# Fitting a nanobody to a strand and its helices on glutaredoxin-2

How do you cover a greasy patch that has charges all around it? This site on mitochondrial glutaredoxin-2, from an insect (Endopterygota), offers a hydrophobic strand with accessible backbone groups, flanked by helices bearing both acids and bases. A binder has to shield the nonpolar surface without stranding polar groups that would otherwise bond to water.

All structures and binding verdicts here come from computation, not experiment.

The target: MSSKKLDLVKKLIESDFVVIFSKTFCPHCNVTKNIFEDIDQNFTAIELDRRKDCEEIQKVLKRITGARTVPRVFVNGVFIGGASDVKELYENGDLLKYLNNYNRT

The starting nanobody: QVQLQESGGGLVQAGGSLRLSCAASGNTYSTDTMGWYRQAPGKEREFVAAIRLFDRTNYADSVKGRFTISRDNAKNTVYLQMNSLKPEDTAVYYCASRLEFYWGQGTQVTVSS

Here is the predicted structure of the unmutated complex.
Amino acid sequence: MSSKKLDLVKKLIESDFVVIFSKTFCPHCNVTKNIFEDIDQNFTAIELDRRKDCEEIQKVLKRITGARTVPRVFVNGVFIGGASDVKELYENGDLLKYLNNYNRT
Amino acid sequence: QVQLQESGGGLVQAGGSLRLSCAASGNTYSTDTMGWYRQAPGKEREFVAAIRLFDRTNYADSVKGRFTISRDNAKNTVYLQMNSLKPEDTAVYYCASRLEFYWGQGTQVTVSS
Repeated sequence: MSSKKLDLVKKLIESDFVVIFSKTFCPHCNVTKNIFEDIDQNFTAIELDRRKDCEEIQKVLKRITGARTVPRVFVNGVFIGGASDVKELYENGDLLKYLNNYNRT
Repeated sequence: QVQLQESGGGLVQAGGSLRLSCAASGNTYSTDTMGWYRQAPGKEREFVAAIRLFDRTNYADSVKGRFTISRDNAKNTVYLQMNSLKPEDTAVYYCASRLEFYWGQGTQVTVSS
């Protein structure tokens, strides 16, 4: 695993308040994006299937998060989970509660 | 500005148990994702376990059912309870904050057969 790709992934994680590592064709990724749209939260999606370094980035994501699956969701640089994690947090109100700690209005 | 200090490593027979601790200090938050990683001799560092927002957890397949990550936010401490240890679990174990953004010094775990 290249240290350059680890550094790149760290920069991408820090590039926005909400960063979603995603693939354009993934239904779980689209559900996740819709959740953030529903709560009026901007995000940056990194569409791995449109990148030449897709496999290298997924290897880094597997190393740092424990899975290479998409989506991988980061808020303020903190990994919060994949699609099911975000959905559960959204449905029980915890996602909005967590985001409101940042005065995001 | 995060300081991480692991403890609890040592030598144990196969089938035994150890509990690792990681004391965190500095600019830390209870919502930060904390994790354990390990590195065996001649191998790359690998993911072991993470504890995420609202104490949601996930594990590497090789340790599921045997290892448990937990934390005590009042003490800023993360734990790794390791049960049913195998020789393959021999490694230096690292505590990490915000995944691989901040690292501890590591603690050696050696599992004899």

Residues are numbered sequentially along each chain, without an antibody numbering scheme. Changes are always in the nanobody, mostly in its binding loops, CDR1 to CDR3. Each mutant is compared with the baseline, the best design so far.

## Along the target's strand

The mutant T33L, L53W, F54M is predicted to bind far more weakly and has no reliable pose. In the baseline, the binder's Thr33 hydrogen-bonds to the backbone of target Phe79, its Leu53 rests on target Ile80 and Tyr98, and its Phe54 covers target Leu89 and Asp94. Losing a hydroxyl and reshaping the hydrophobic contacts could each contribute.

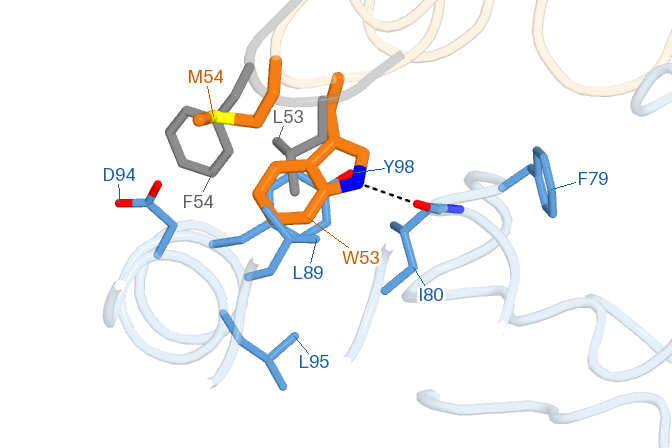
L53W and F54M near target Ile80, Leu89, Asp94 and Tyr98, with old side chains gray, new ones orange and target residues blue. In every panel, a dashed line is a polar contact in that particular model; the text counts only contacts that most of the models share.

With S30I, D32N and R52Y, predicted affinity is much lower, and the placement is uncertain. The binder's Ser30 and Asp32 had little contact to lose. Its Arg52, however, lay against target Phe79, hydrogen-bonded to the Ile80 backbone and formed a salt bridge with Asp85. That makes R52Y the likeliest cause, though it is not isolated.

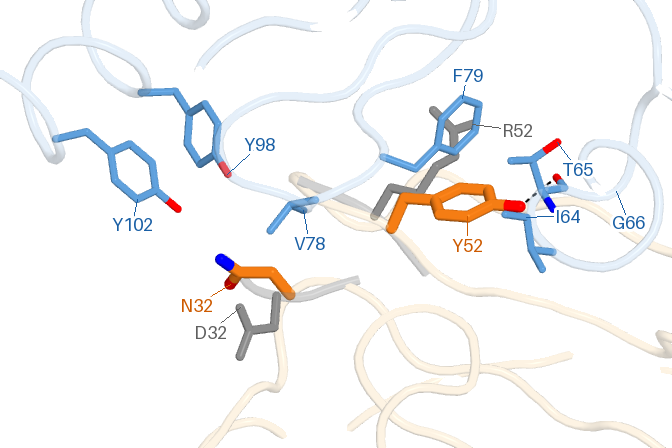
R52Y and D32N with target Val78, Phe79 and Tyr98.

R98W alone is predicted to be severely damaging. The binder's Arg98, in CDR3, leaned on target Val78, while the tryptophan version finds no dependable pose. A broad, rigid ring may not fit where a flexible chain did.

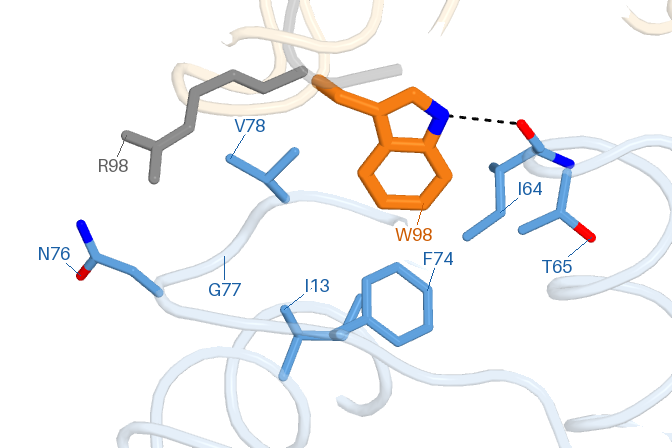
R98W beside target Asn76, Gly77 and Val78.

R52F also comes out far behind in the prediction, with no trustworthy complex. Phenylalanine could in principle pack against target Phe79, but it cannot replace arginine's bonds to the target's Ile80 backbone and Asp85. This single change suggests that position 52 needs more than hydrophobic bulk.

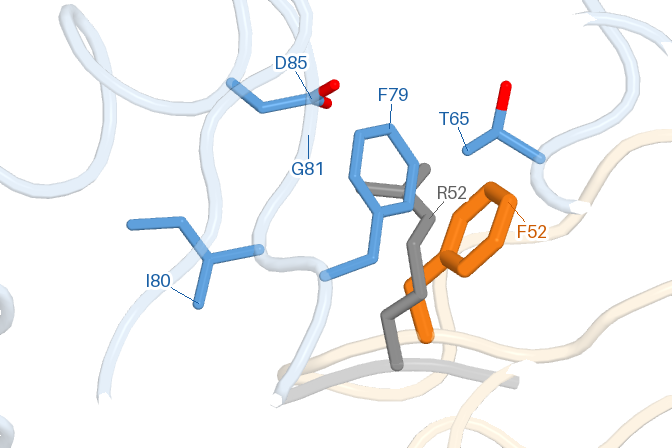
R52F with target Phe79, Ile80 and Asp85.

## From CDR2 across to CDR3

Together, F54M and R56E sharply lower predicted affinity and leave the pose unresolved. The binder's Arg56 paired with target Glu88, so glutamate would put like charges together. Methionine also removes the ring that covered target Leu89, and the effects cannot be separated.

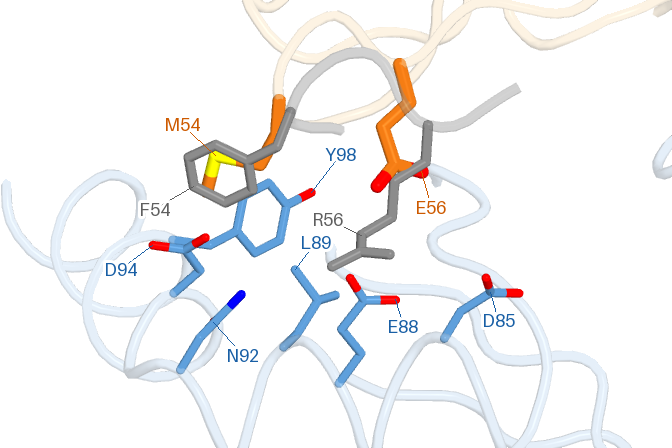
F54M and R56E near target Glu88, Leu89 and Asp94.

The pair N58R and R98D is predicted to be highly damaging, with no convincing docked structure. The binder's Asn58 hydrogen-bonded to the backbone of target Thr65, a short reach that arginine may overshoot. Aspartate at binder position 98 gives up the long chain that met target Val78. Either could be responsible.

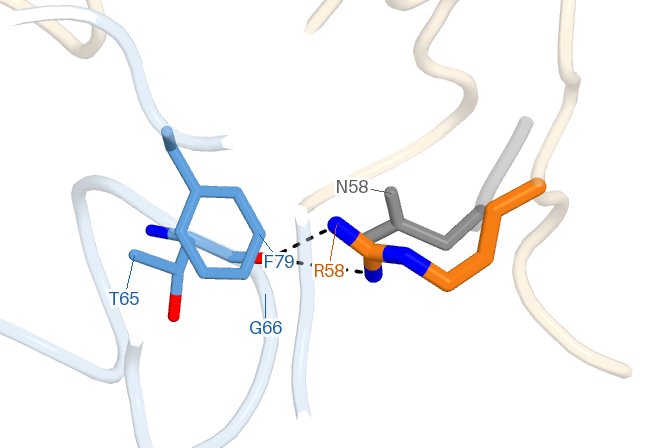
N58R beside target Thr65, Gly66 and Phe79.

Combining R52Y, L53I and E100L gives much weaker predicted binding and no settled pose. The binder loses the charge of Arg52, which paired with target Asp85, and that of Glu100, which paired with target Arg63. Any effect of the subtler change at position 53 is hidden.

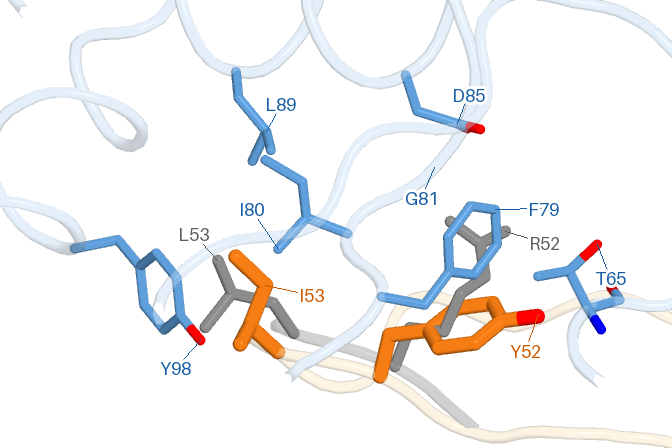
R52Y and L53I with target Phe79, Ile80, Asp85 and Tyr98.

L53Y by itself falls far behind in the prediction and cannot be placed reliably. Leucine fitted against target Ile80 and Tyr98. Since the tryptophan-containing mutant also fared badly, this spot seems to lack room for an aromatic ring.

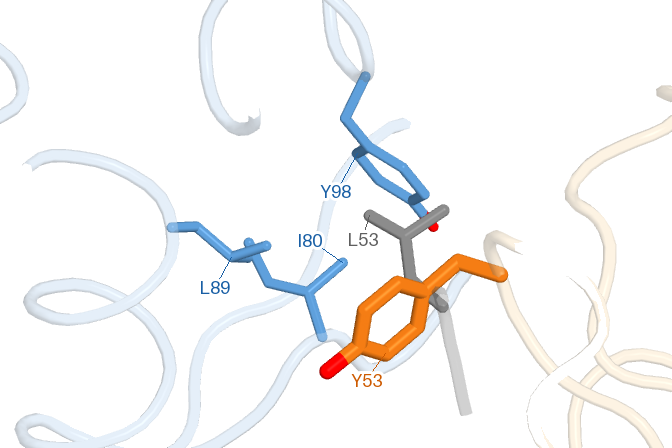
L53Y among target Ile80, Leu89 and Tyr98.

The mutant L53I, R98S, E100L is predicted to bind more tightly and becomes the baseline. The binder's Ile53 keeps leucine's contacts with target Ile80 and Tyr98. Its Ser98 lets go of target Val78, and its Leu100 stays on target Ile64 while giving up the Arg63 salt bridge and a backbone bond to Lys10.

Elsewhere, the binder's Asp32 and Phe54 gain contact with target Tyr98, while its Thr31 and Leu99 lose some packing. No single change can be credited. Still, L53I and E100L both appeared in the previous triple mutant, which points to R52Y as the problem there.

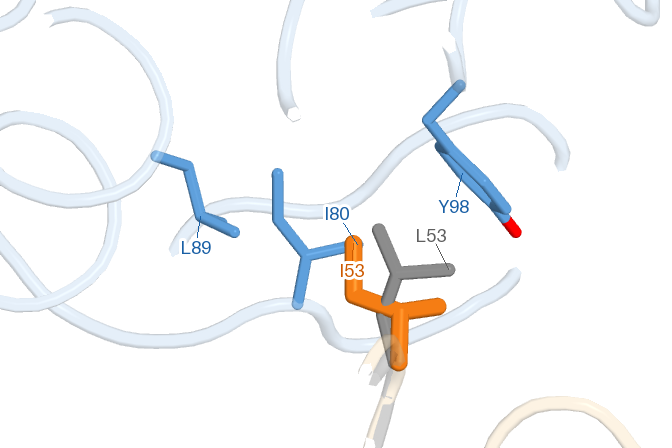
L53I against target Ile80, Leu89 and Tyr98.

## CDR1 and the middle of the site

Predicted affinity drops steeply with Y29F, R52Y and L100G. The binder's Tyr52 packs along target Phe79 to Gly81 and hydrogen-bonds to Asp85, but loses the salt bridge and the Ile80 backbone bond. Glycine at binder position 100 leaves target Ile64, and position 29 still makes no steady contact. The binder's Thr33 also loses its bond to the strand. Extra packing apparently cannot make up for these losses.

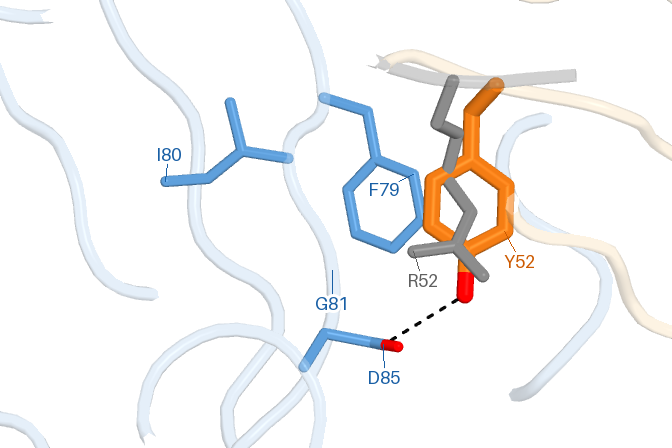
R52Y along target Phe79, Ile80, Gly81 and Asp85.

I53L with N58L is predicted to bind far more weakly, without a credible pose. Leucine at binder position 53 was compatible with the starting complex, so suspicion falls on N58L, which removes the amide that bonded to the backbone of target Thr65.

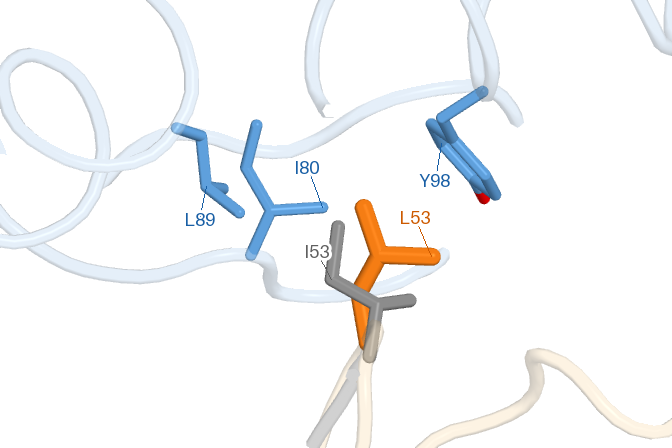
I53L near target Ile80, Leu89 and Tyr98.

Y29I is predicted to be advantageous and is carried forward. Neither side chain at this CDR1 position steadily touches the target, so direct contact does not explain the gain. The loop may settle differently: the backbone of binder Thr31 now bonds to target Tyr98, in place of binder Asp32. Farther off, the backbone of binder Leu100 bonds to target Lys10, and binder Phe101 shifts from target Leu6 to Glu14.

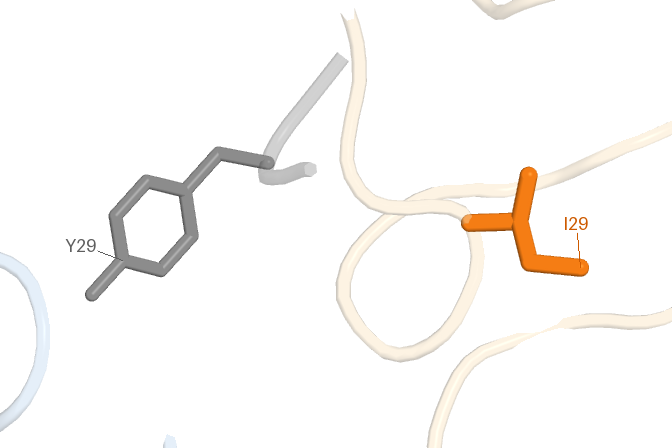
Y29I, with the old binder laid onto the new pose and no target residue close enough to draw.

## The helices beside the strand

F54P plus L99P comes out behind in the prediction. The binder's Phe54 covered target Leu89, Asp94 and Tyr98, whereas proline only grazes Leu89 and Tyr98. Its Pro99 gains packing on target Ile64 and Phe79, but the backbone bonds from binder Thr31 and Leu100 to target Tyr98 and Lys10 disappear. Both the missing ring and stiffer loops could matter.

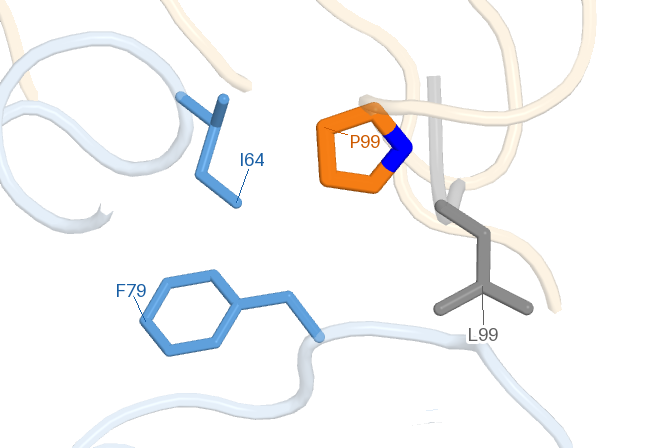
L99P with target Ile64 and Phe79, the old binder laid onto the new pose.

R56I lowers predicted affinity. In this baseline, the binder's Arg56 forms salt bridges with target Asp85 and Glu88 and lies along Leu89. Isoleucine is short and uncharged, and hardly reaches the helix. As with R56E, the result suggests that this acidic surface favors a long, positive side chain.

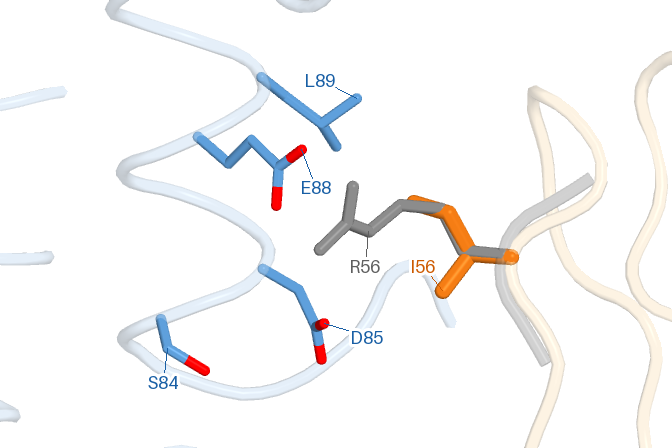
R56I facing target Asp85, Glu88 and Leu89.

T31W and F54K together are predicted to be very damaging, despite making new contacts. The binder's Trp31 packs on target Tyr98 and Asn101, and its Lys54 pairs with target Asp94. In exchange, position 31 loses its backbone bond, position 54 loses its hydrophobic packing, and binder Ile53 slips from target Ile80 to Leu89. A salt bridge at the rim may be poor compensation.

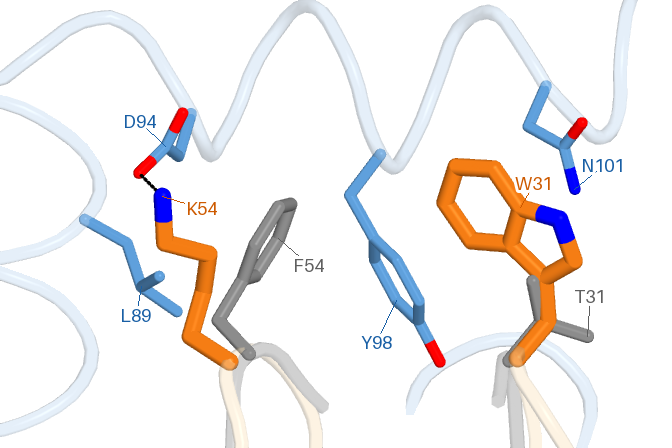
T31W and F54K with target Leu89, Asp94, Tyr98 and Asn101.

## Charged partners for CDR2 and CDR3

The mutant R52N, F101E trails far behind in the prediction. The binder's Asn52 keeps the bond to the target's Ile80 backbone but loses Phe79 and Asp85. Its Glu101 scarcely meets target Lys10, where phenylalanine lay across both Lys10 and Glu14. Charged residues have nonpolar stems, which a ring can cover better than an acid can. Binder contacts with target Arg63, Ile64 and Tyr98 also go, and the blame cannot be divided.

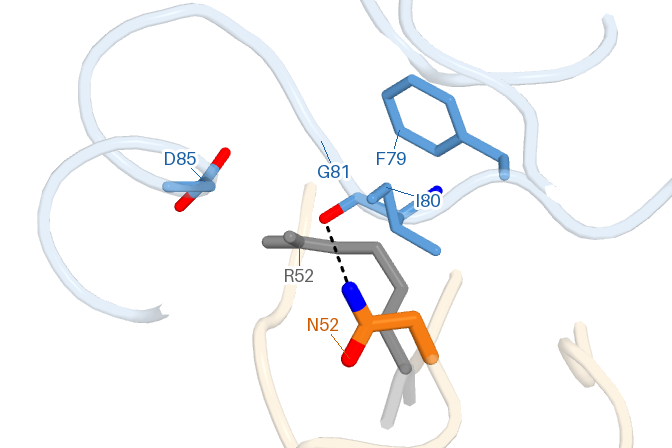
R52N beside target Phe79, Ile80 and Asp85.

With D32V, R52E and S98N, predicted binding is far weaker and no stable placement emerges. The binder's Asp32 and Ser98 only brushed the target. R52E is the more plausible culprit, since it would set an acid beside target Asp85.

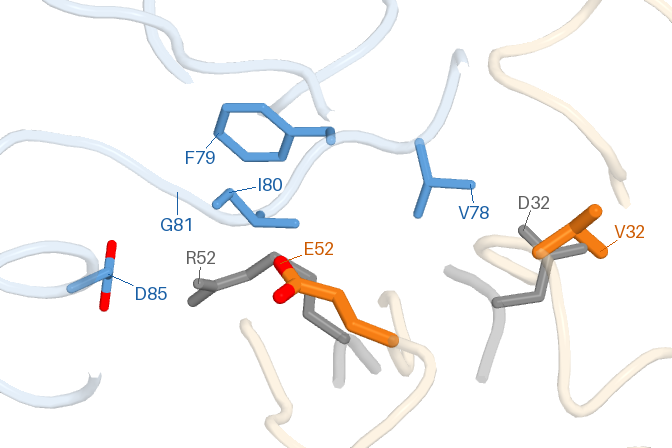
R52E and D32V near target Val78, Phe79 and Asp85.

S98R with L100D raises predicted affinity and becomes the baseline. Serine hardly touched target Gly77, but the restored binder Arg98 packs there, bonds to its backbone and forms a salt bridge with target Glu14. The binder's Asp100 retains leucine's contact with target Ile64 and the backbone bond to Lys10, adding a Lys10 salt bridge and packing on Leu6 and Lys10. CDR3 now meets opposite charges on this helix, a plausible source of the gain, although neither change is tested alone.

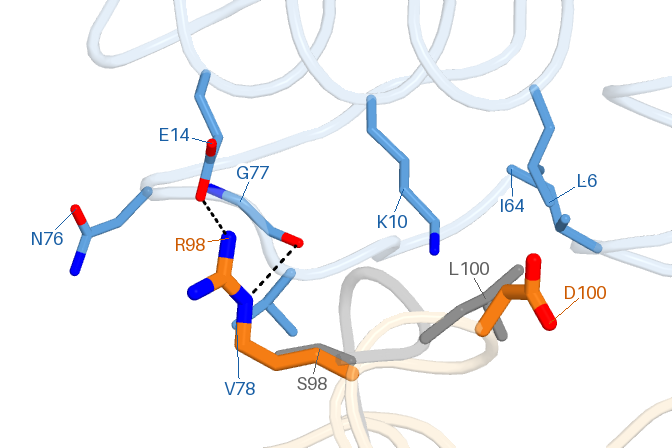
L100D and S98R with target Leu6, Lys10, Glu14, Ile64 and Gly77.

## What this target wants

That mutant is the best overall, ranking far above the start with a confidently predicted interface. Its net changes are Y29I, L53I and E100D.

The final nanobody: QVQLQESGGGLVQAGGSLRLSCAASGNTISTDTMGWYRQAPGKEREFVAAIRIFDRTNYADSVKGRFTISRDNAKNTVYLQMNSLKPEDTAVYYCASRLDFYWGQGTQVTVSS

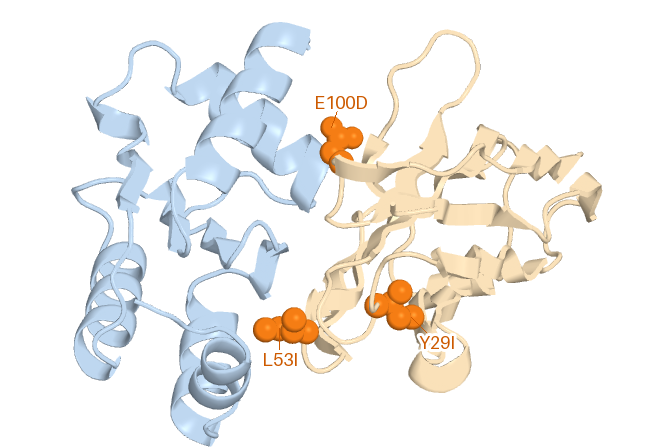
The whole final complex, target pale blue and binder pale orange, with side chains that differ from the start as orange spheres.

The predictions favor a CDR2 with hydrophobic residues between two arginines. The binder's Arg52 combines packing, a backbone bond and a salt bridge to target Asp85, and every mutant replacing it falls far behind. Its Arg56 serves target Asp85 and Glu88. Position 53 suits isoleucine or leucine against target Ile80 and Tyr98, and position 54 does best with phenylalanine over target Leu89.

In CDR3, they favor Arg98 and Asp100 together, opposite target Glu14 and Lys10, with binder Phe101 covering the same helix. The binder's small polar Thr33 and Asn58 hold the target backbone, though neither is tested alone. Isoleucine is preferred to tyrosine at binder position 29, apparently for indirect reasons.

The predictions argue against aromatic rings at binder positions 52 and 53, tryptophan at 98, and acids facing target Asp85 and Glu88. They also caution against new contacts that cost hydrophobic coverage or bonds to the target's strand.